Interviewer: What is the target?

Designer: It is a PTS EIIA type-4 domain-containing protein from Lactobacillales.

Interviewer: Its sequence is: MRYLVISHGPMSKGTVESAEMILGTQENVNTLSVTIDSTIESMYSEISGLISNYPNEEWIILTDIIGGTPFNASYRYLEKYKNSIIVTGFNLPLLIELFMQPDLKLEHALDFIKTIQPNTMSLVDAAMVSKIDEEDFDL

The starting minibinder is: NRLLEYAGGPPNPYERAFLRAALVFLKRQLRQVKAELRRASRDDREERRQLRRRIANFEEVIENVEEALRQ

Computed backbone of the complex, before any changes:
Amino acid sequence: MRYLVISHGPMSKGTVESAEMILGTQENVNTLSVTIDSTIESMYSEISGLISNYPNEEWIILTDIIGGTPFNASYRYLEKYKNSIIVTGFNLPLLIELFMQPDLKLEHALDFIKTIQPNTMSLVDAAMVSKIDEEDFDL
Amino acid sequence: NRLLEYAGGPPNPYERAFLRAALVFLKRQLRQVKAELRRASRDDREERRQLRRRIANFEEVIENVEEALRQ
Repeated sequence: MRYLVISHGPMSKGTVESAEMILGTQENVNTLSVTIDSTIESMYSEISGLISNYPNEEWIILTDIIGGTPFNASYRYLEKYKNSIIVTGFNLPLLIELFMQPDLKLEHALDFIKTIQPNTMSLVDAAMVSKIDEEDFDL
Repeated sequence: NRLLEYAGGPPNPYERAFLRAALVFLKRQLRQVKAELRRASRDDREERRQLRRRIANFEEVIENVEEALRQ
């Protein structure tokens, strides 16, 4: 499995760098950033060009928000090619969990991501702080 | 089995603080996967095998982070 992480600005690079601080360098991860001059067409060409360097690989394309240029370019790619899926709305916990699965296959990716997704974002309020300190944050 | 490497040596104080926070996250996720394995049907051998692989992956990463913090 290969991963392509795309964002407006530096979010993709920064989030991957943070994951690599925990996991070490990830050889199967690429990042792209949208700038003010990027278009859906230019981003589609970057995605297609990058993926074409790995002709027998399956991909998870991760984008920052639905409906943005990274998402729309990636969606256009999926209409033409069947070697990838899109995950929109990535965060650091999600990337850690995905990068820990080097043997993940595209046919299992949707079910795996559905399983982990609820645990990639946590809600904590004042009532939970008193309860959590003894159960979850014991370092 | 990947050796964690930081800018020319052991992790600096900021990297150490982040790695300690990462251990909280990793250990919490490990507990959740172990609980999921306990709830899994005994007849679903593929699901149980996948959950055991996830547990092993979490344990390996936790050990690598702990080793980096011992430097």

Where do they meet?

Designer: At a mostly helical site. Target Met21, Ile22, Leu23, Leu92, Pro93, Ile96 and Met100 offer a hydrophobic surface, with acidic Glu97 and Asp136 alongside. All structures and binding effects here are computed, not measured.

Interviewer: Would dropping the candidate with binder Glu15 to Asp mean missing a better binder?

Designer: No, predicted binding declines. Both side chains rest against target Met21 from helix 2, but with the shorter aspartate, binder Val61 loses contact with target Met100. The binder may sit differently, though the contacts don't establish a cause. Glu15 stays.

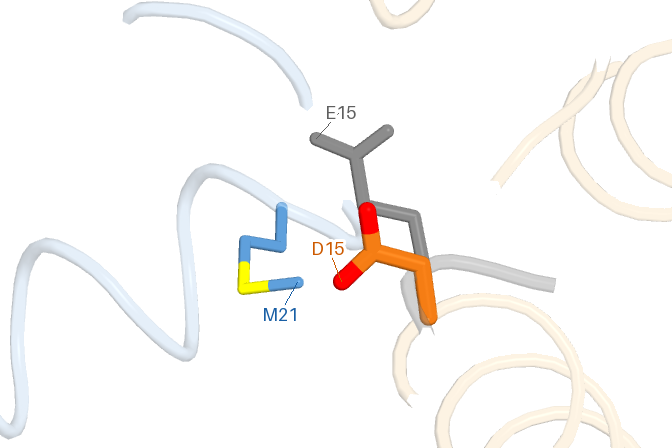
Binder Glu15 to Asp near target Met21, with the old side chain gray, the new one orange and target residues blue. In every panel, a dashed line is a polar contact in that particular model; the description keeps to bonds found in a majority of the models.

Interviewer: Describe the effect of Gln29 to Arg with Gln50 to Phe.

Designer: Improvement, as predicted. On helix 2, Gln29 hydrogen-bonds to target Glu97, whereas arginine forms a salt bridge with it and lies against both it and target Asn119. On helix 3, Gln50 has no lasting contact, while phenylalanine meets target Leu104 and Phe112. Binder Glu46 also gains a hydrogen bond to target His108. Charge pairing and hydrophobic burial could each help, but I can't divide the credit. Both substitutions enter the incumbent, our best design so far.

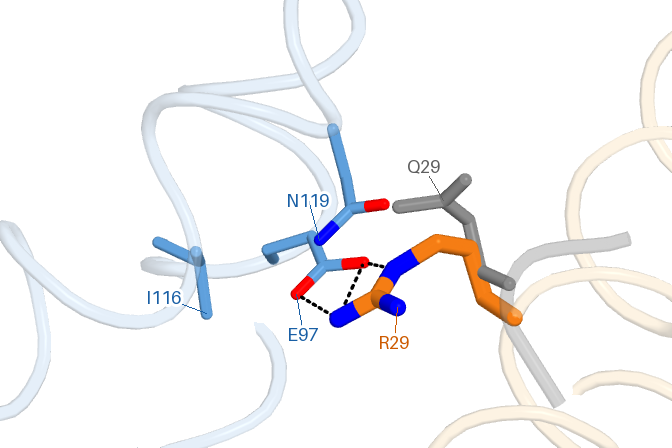
Binder Gln29 to Arg near target Glu97, Ile116 and Asn119.

Interviewer: Does Asp43 to Glu with Arg53 to Gln weaken the interaction?

Designer: No, the modelled interaction is essentially unaffected. Neither acid at loop position 43 engages the target. On helix 3, glutamine gives up Arg53's salt bridge to target Asp103, suggesting that pairing is dispensable. Neither substitution is kept.

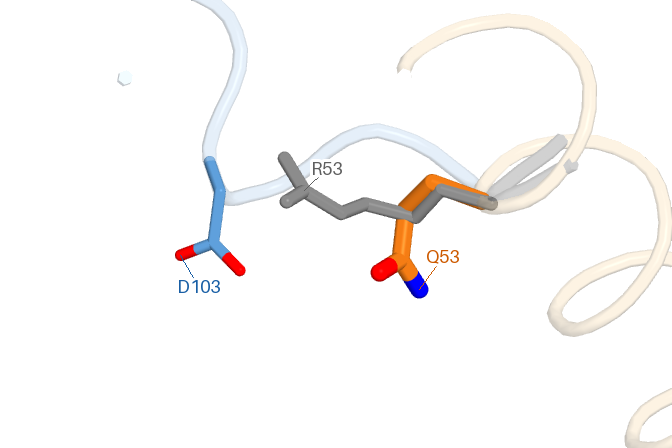
Binder Arg53 to Gln near target Asp103.

Interviewer: If I drop Ala7 to Leu, do I miss a better binder?

Designer: Yes, keep it; it is predicted to bind better. Neither residue holds a steady target contact, so the benefit may come indirectly, from how helix 1 settles. Binder Leu3 now meets target Ile22, and binder Tyr6 trades its hydrogen bond to target Met21's backbone for contact with Glu20 and Gly24. Binder Glu15 and Arg29 lose their packing against target Met21 and Glu97, respectively. Leu7 joins the incumbent.

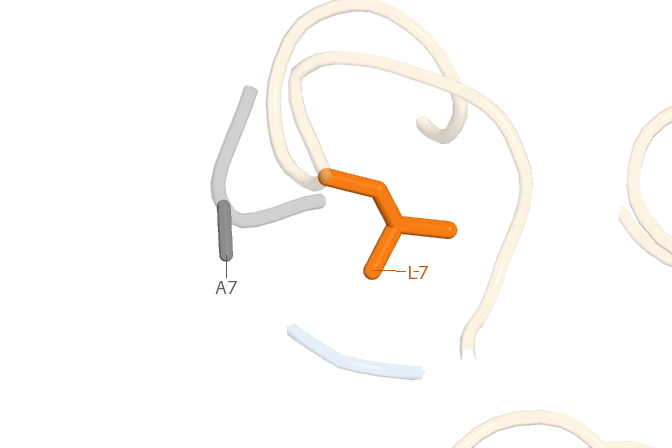
Binder Ala7 to Leu, with the old binder overlaid on the new pose and no target residue close enough to draw.

Interviewer: What effect does Arg2 to Asn have?

Designer: None, by prediction. Arg2, at the start of helix 1, hydrogen-bonds to target Thr25's backbone. Asparagine does too, while also bonding to the backbone of Leu23 and touching Gly24. Extra contacts need not add affinity, perhaps because polar groups give up water to make them. Arg2 remains.

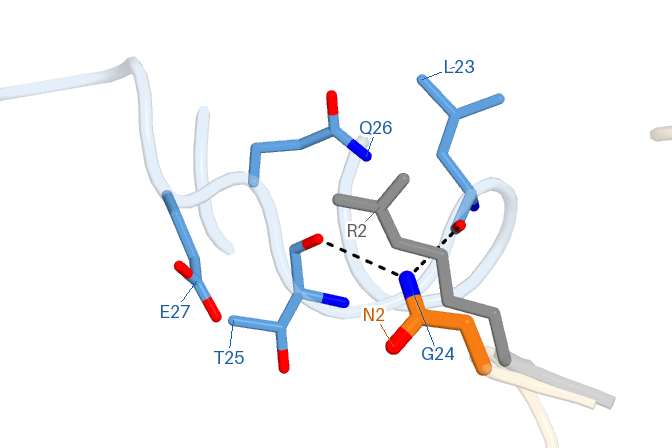
Binder Arg2 to Asn near target Leu23, Gly24 and Thr25.

Interviewer: Does Arg28 to Trp loosen the binder's hold?

Designer: No, computed binding is about level. This helix 2 arginine lies against target Asp136 in a salt bridge, while tryptophan leans on target Asn119 instead. The new contact may offset the loss, or neither may matter much. The incumbent stands.

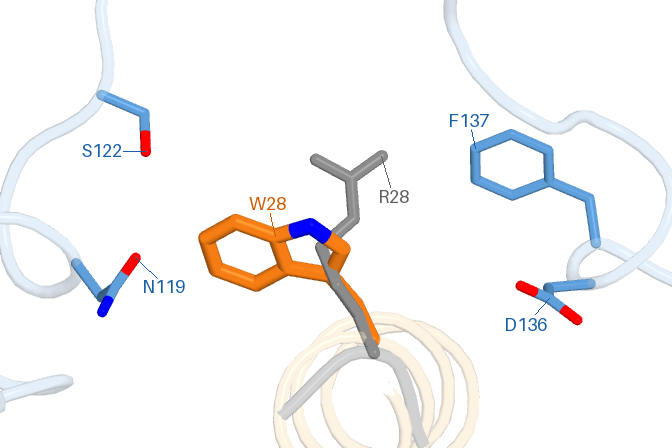
Binder Arg28 to Trp near target Asn119, Asp136 and Phe137.

Interviewer: Would leaving out Arg2 to Pro cost us a better binder?

Designer: No, it is expected to bind about the same. Proline loses the hydrogen bond to target Thr25's backbone and only grazes Leu23 and Gly24. That bond appears to contribute little, and proline is often tolerated in a helix's first turn. We keep Arg2.

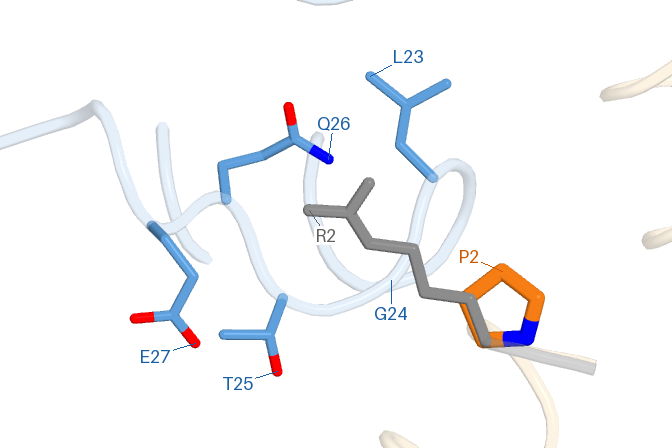
Binder Arg2 to Pro near target Leu23, Gly24 and Thr25.

Interviewer: Give me a verdict on Arg20 to Tyr with Val61 to Gly.

Designer: Decline, in predicted binding. On helix 2, Arg20 rests against target Leu139, which tyrosine merely brushes. On helix 3, Val61 fits against target Leu23 and Met100, and glycine loses both. Elsewhere, binder Val24 gains contact with target Leu139, and binder Arg2 loses its bond to target Thr25. Glycine removes hydrophobic surface and tends to destabilize helices, so I suspect it, but its effect isn't isolated. Neither substitution carries forward.

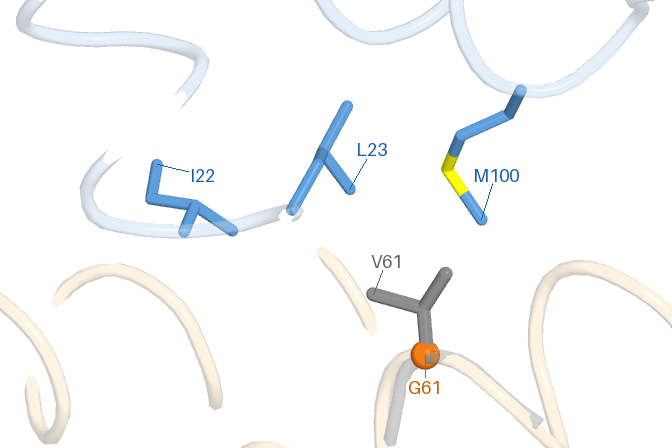
Binder Val61 to Gly near target Ile22, Leu23 and Met100.

Interviewer: Does Leu3 to Thr weaken the interaction?

Designer: No, the modelled interaction tightens. Leu3, on helix 1, lies against target Ile22, whereas threonine hydrogen-bonds to that residue's backbone. Binder Leu19 now contacts Ile22 as well. Plausibly, the smaller polar residue satisfies a backbone group while Leu19 supplies the hydrophobic cover. This becomes the incumbent.

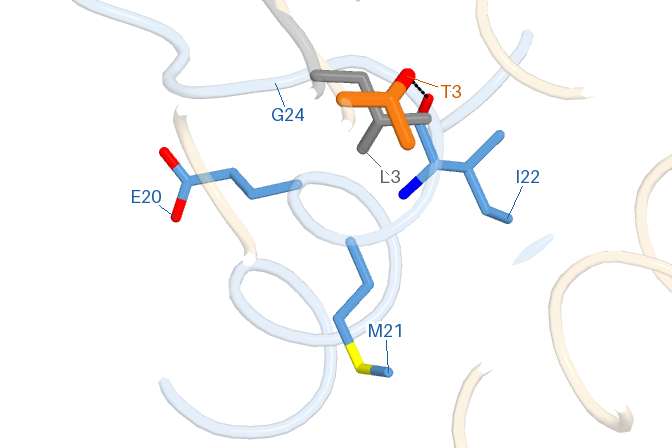
Binder Leu3 to Thr near target Glu20, Met21, Ile22 and Gly24.

Interviewer: Suppose I drop Asn57 to Gln. Am I missing a better binder?

Designer: No, predicted binding is similar. From helix 3, either amide hydrogen-bonds to target Gln101 and the backbone of Met100. The longer glutamine also presses against Met100, but binder Val61 loses its contact there, possibly an even exchange. Asn57 stays.

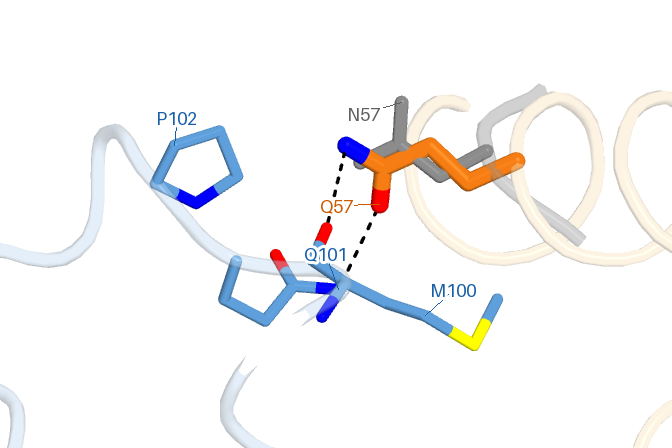
Binder Asn57 to Gln near target Met100, Gln101 and Pro102.

Interviewer: What is the consequence of Glu46 to Ile?

Designer: None, for computed binding. Glu46 on helix 3 hydrogen-bonds to target His108, and isoleucine, with no polar side-chain group, finds no replacement contact. That bond seems to be worth little. The incumbent is unchanged.

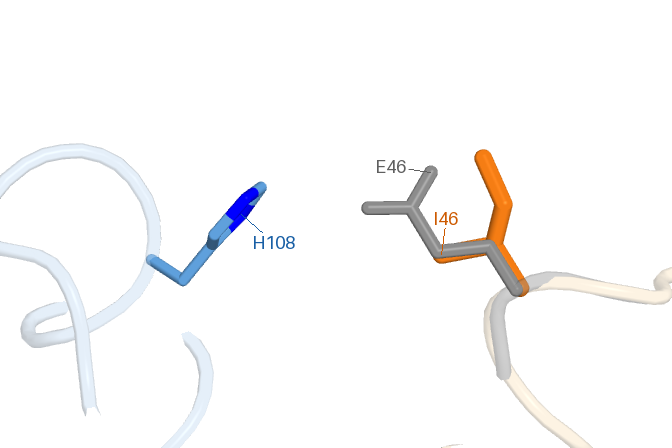
Binder Glu46 to Ile near target His108.

Interviewer: Is the interaction weaker with Arg28 to Lys?

Designer: No, it is predicted to be essentially unaffected. In this incumbent, Arg28 only skims target Asp136, and lysine has no persistent partner. Together with the tryptophan candidate, that suggests a tolerant position. Arg28 remains.

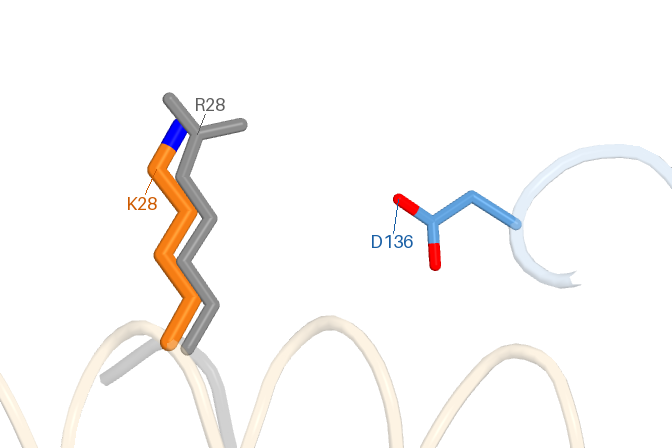
Binder Arg28 to Lys near target Asp136.

Interviewer: Would I overlook a better binder by skipping Leu7 to Ile?

Designer: No, expected binding is about the same. Both side chains make only glancing contact with target Met21. They are alike in size and hydrophobicity, and their branching apparently matters little here. Leu7 stays.

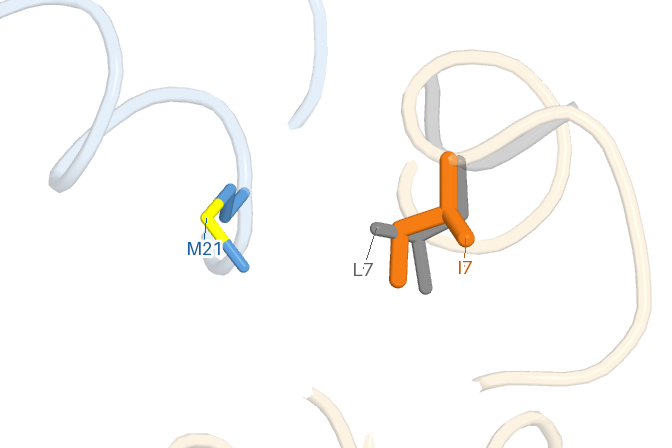
Binder Leu7 to Ile near target Met21.

Interviewer: Sum up the effect of Tyr6 to Asn.

Designer: None, according to the prediction. The helix 1 tyrosine spreads across target Glu20, Met21, Gly24 and Thr25. Asparagine still touches Glu20 and Gly24, and it hydrogen-bonds to Thr25 and the backbone of Glu20. Binder Val24 loses contact with target Asp136. The polar bonds may compensate for the missing ring, but the incumbent keeps Tyr6.

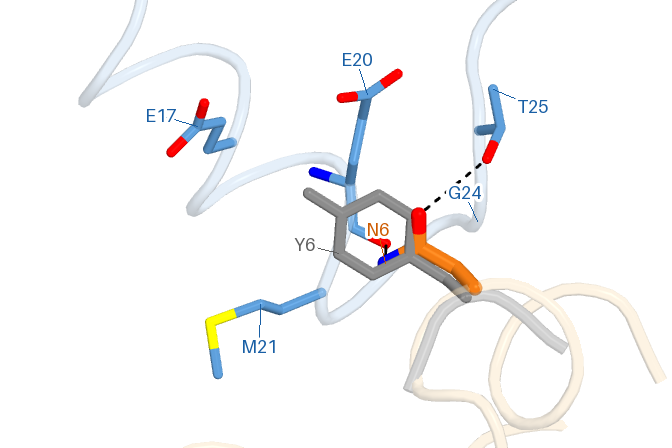
Binder Tyr6 to Asn near target Glu20, Met21, Gly24 and Thr25.

Interviewer: Does Arg53 to Tyr weaken binding?

Designer: No, modelled binding holds steady. Arg53 now hardly reaches target Asp103, while tyrosine lies against it and forms a hydrogen bond. As the glutamine candidate also suggests, engaging this loop aspartate seems to make little difference. Arg53 stays.

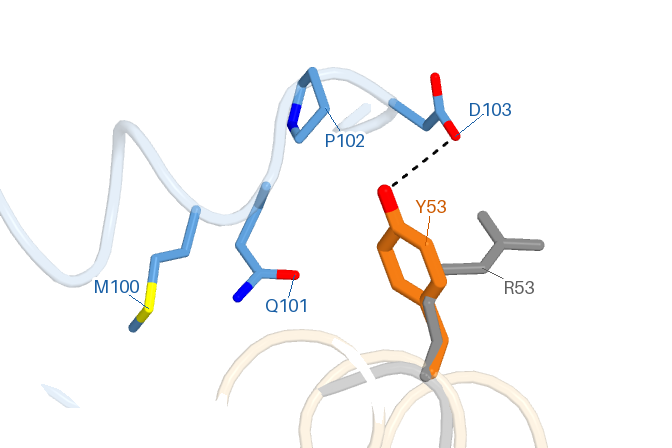
Binder Arg53 to Tyr near target Gln101, Pro102 and Asp103.

Interviewer: Would dropping Tyr6 to Ala with Val61 to Trp mean missing a better binder?

Designer: No, drop it; predicted binding falls sharply. Alanine retains only target Gly24 among tyrosine's partners, and it lacks asparagine's hydrogen bonds. Tryptophan still meets target Leu23 and Met100, but may be too bulky for valine's place. Either substitution, or both, could be responsible. The incumbent stands.

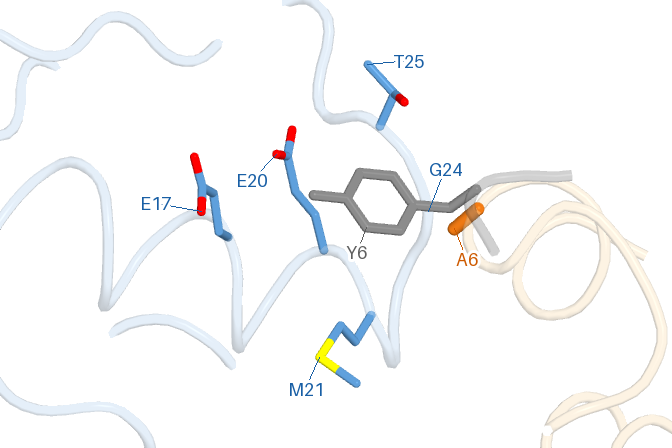
Binder Tyr6 to Ala near target Glu20, Met21, Gly24 and Thr25.

Interviewer: Which candidate is best overall?

Designer: The one combining Leu3 to Thr, Ala7 to Leu, Gln29 to Arg and Gln50 to Phe. It is predicted to bind far better than the start, and its interface is modelled with confidence.

Its sequence is: NRTLEYLGGPPNPYERAFLRAALVFLKRRLRQVKAELRRASRDDREERRFLRRRIANFEEVIENVEEALRQ

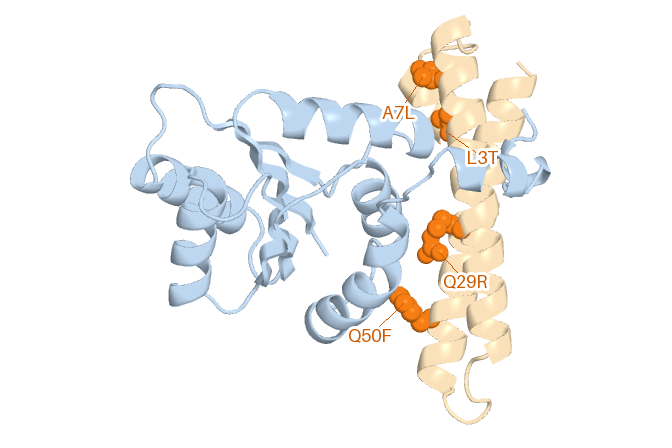
The whole final complex, with the target pale blue, the binder pale orange and side chains that differ from the start as orange spheres.

Interviewer: What does this target want from a binder?

Designer: The predictions favor a hydrophobic center with well-placed polar partners. Binder Phe18, Leu19 and Ala22 cover target Ile22, with Phe18 also reaching Met21 and Leu92. Binder Phe25 meets target Pro93 and Ile96, while binder Leu26, Phe58 and Val61 gather around target Met100. Binder Arg31 and Arg54 pair with target Asp136 and Glu97, respectively. Apart from Val61, these positions are never varied, so their importance is inferred from contacts.

Among the substitutions, the predictions favor arginine at 29 beside target Glu97, together with an aromatic at 50 against target Phe112. They also favor a small hydrogen-bonding residue at 3, leucine or isoleucine at 7, and glutamate at 15. Position 6 accepts tyrosine or asparagine, and positions 2, 28, 43, 46, 53 and 57 tolerate the alternatives considered without gaining from them.

They disfavor aspartate at 15 and both pairings that replace Val61, with glycine or with tryptophan. Since those also alter Arg20 or Tyr6, the cautious choice is to keep a compact hydrophobic side chain at 61, leave Arg20 alone and avoid trimming position 6 to alanine.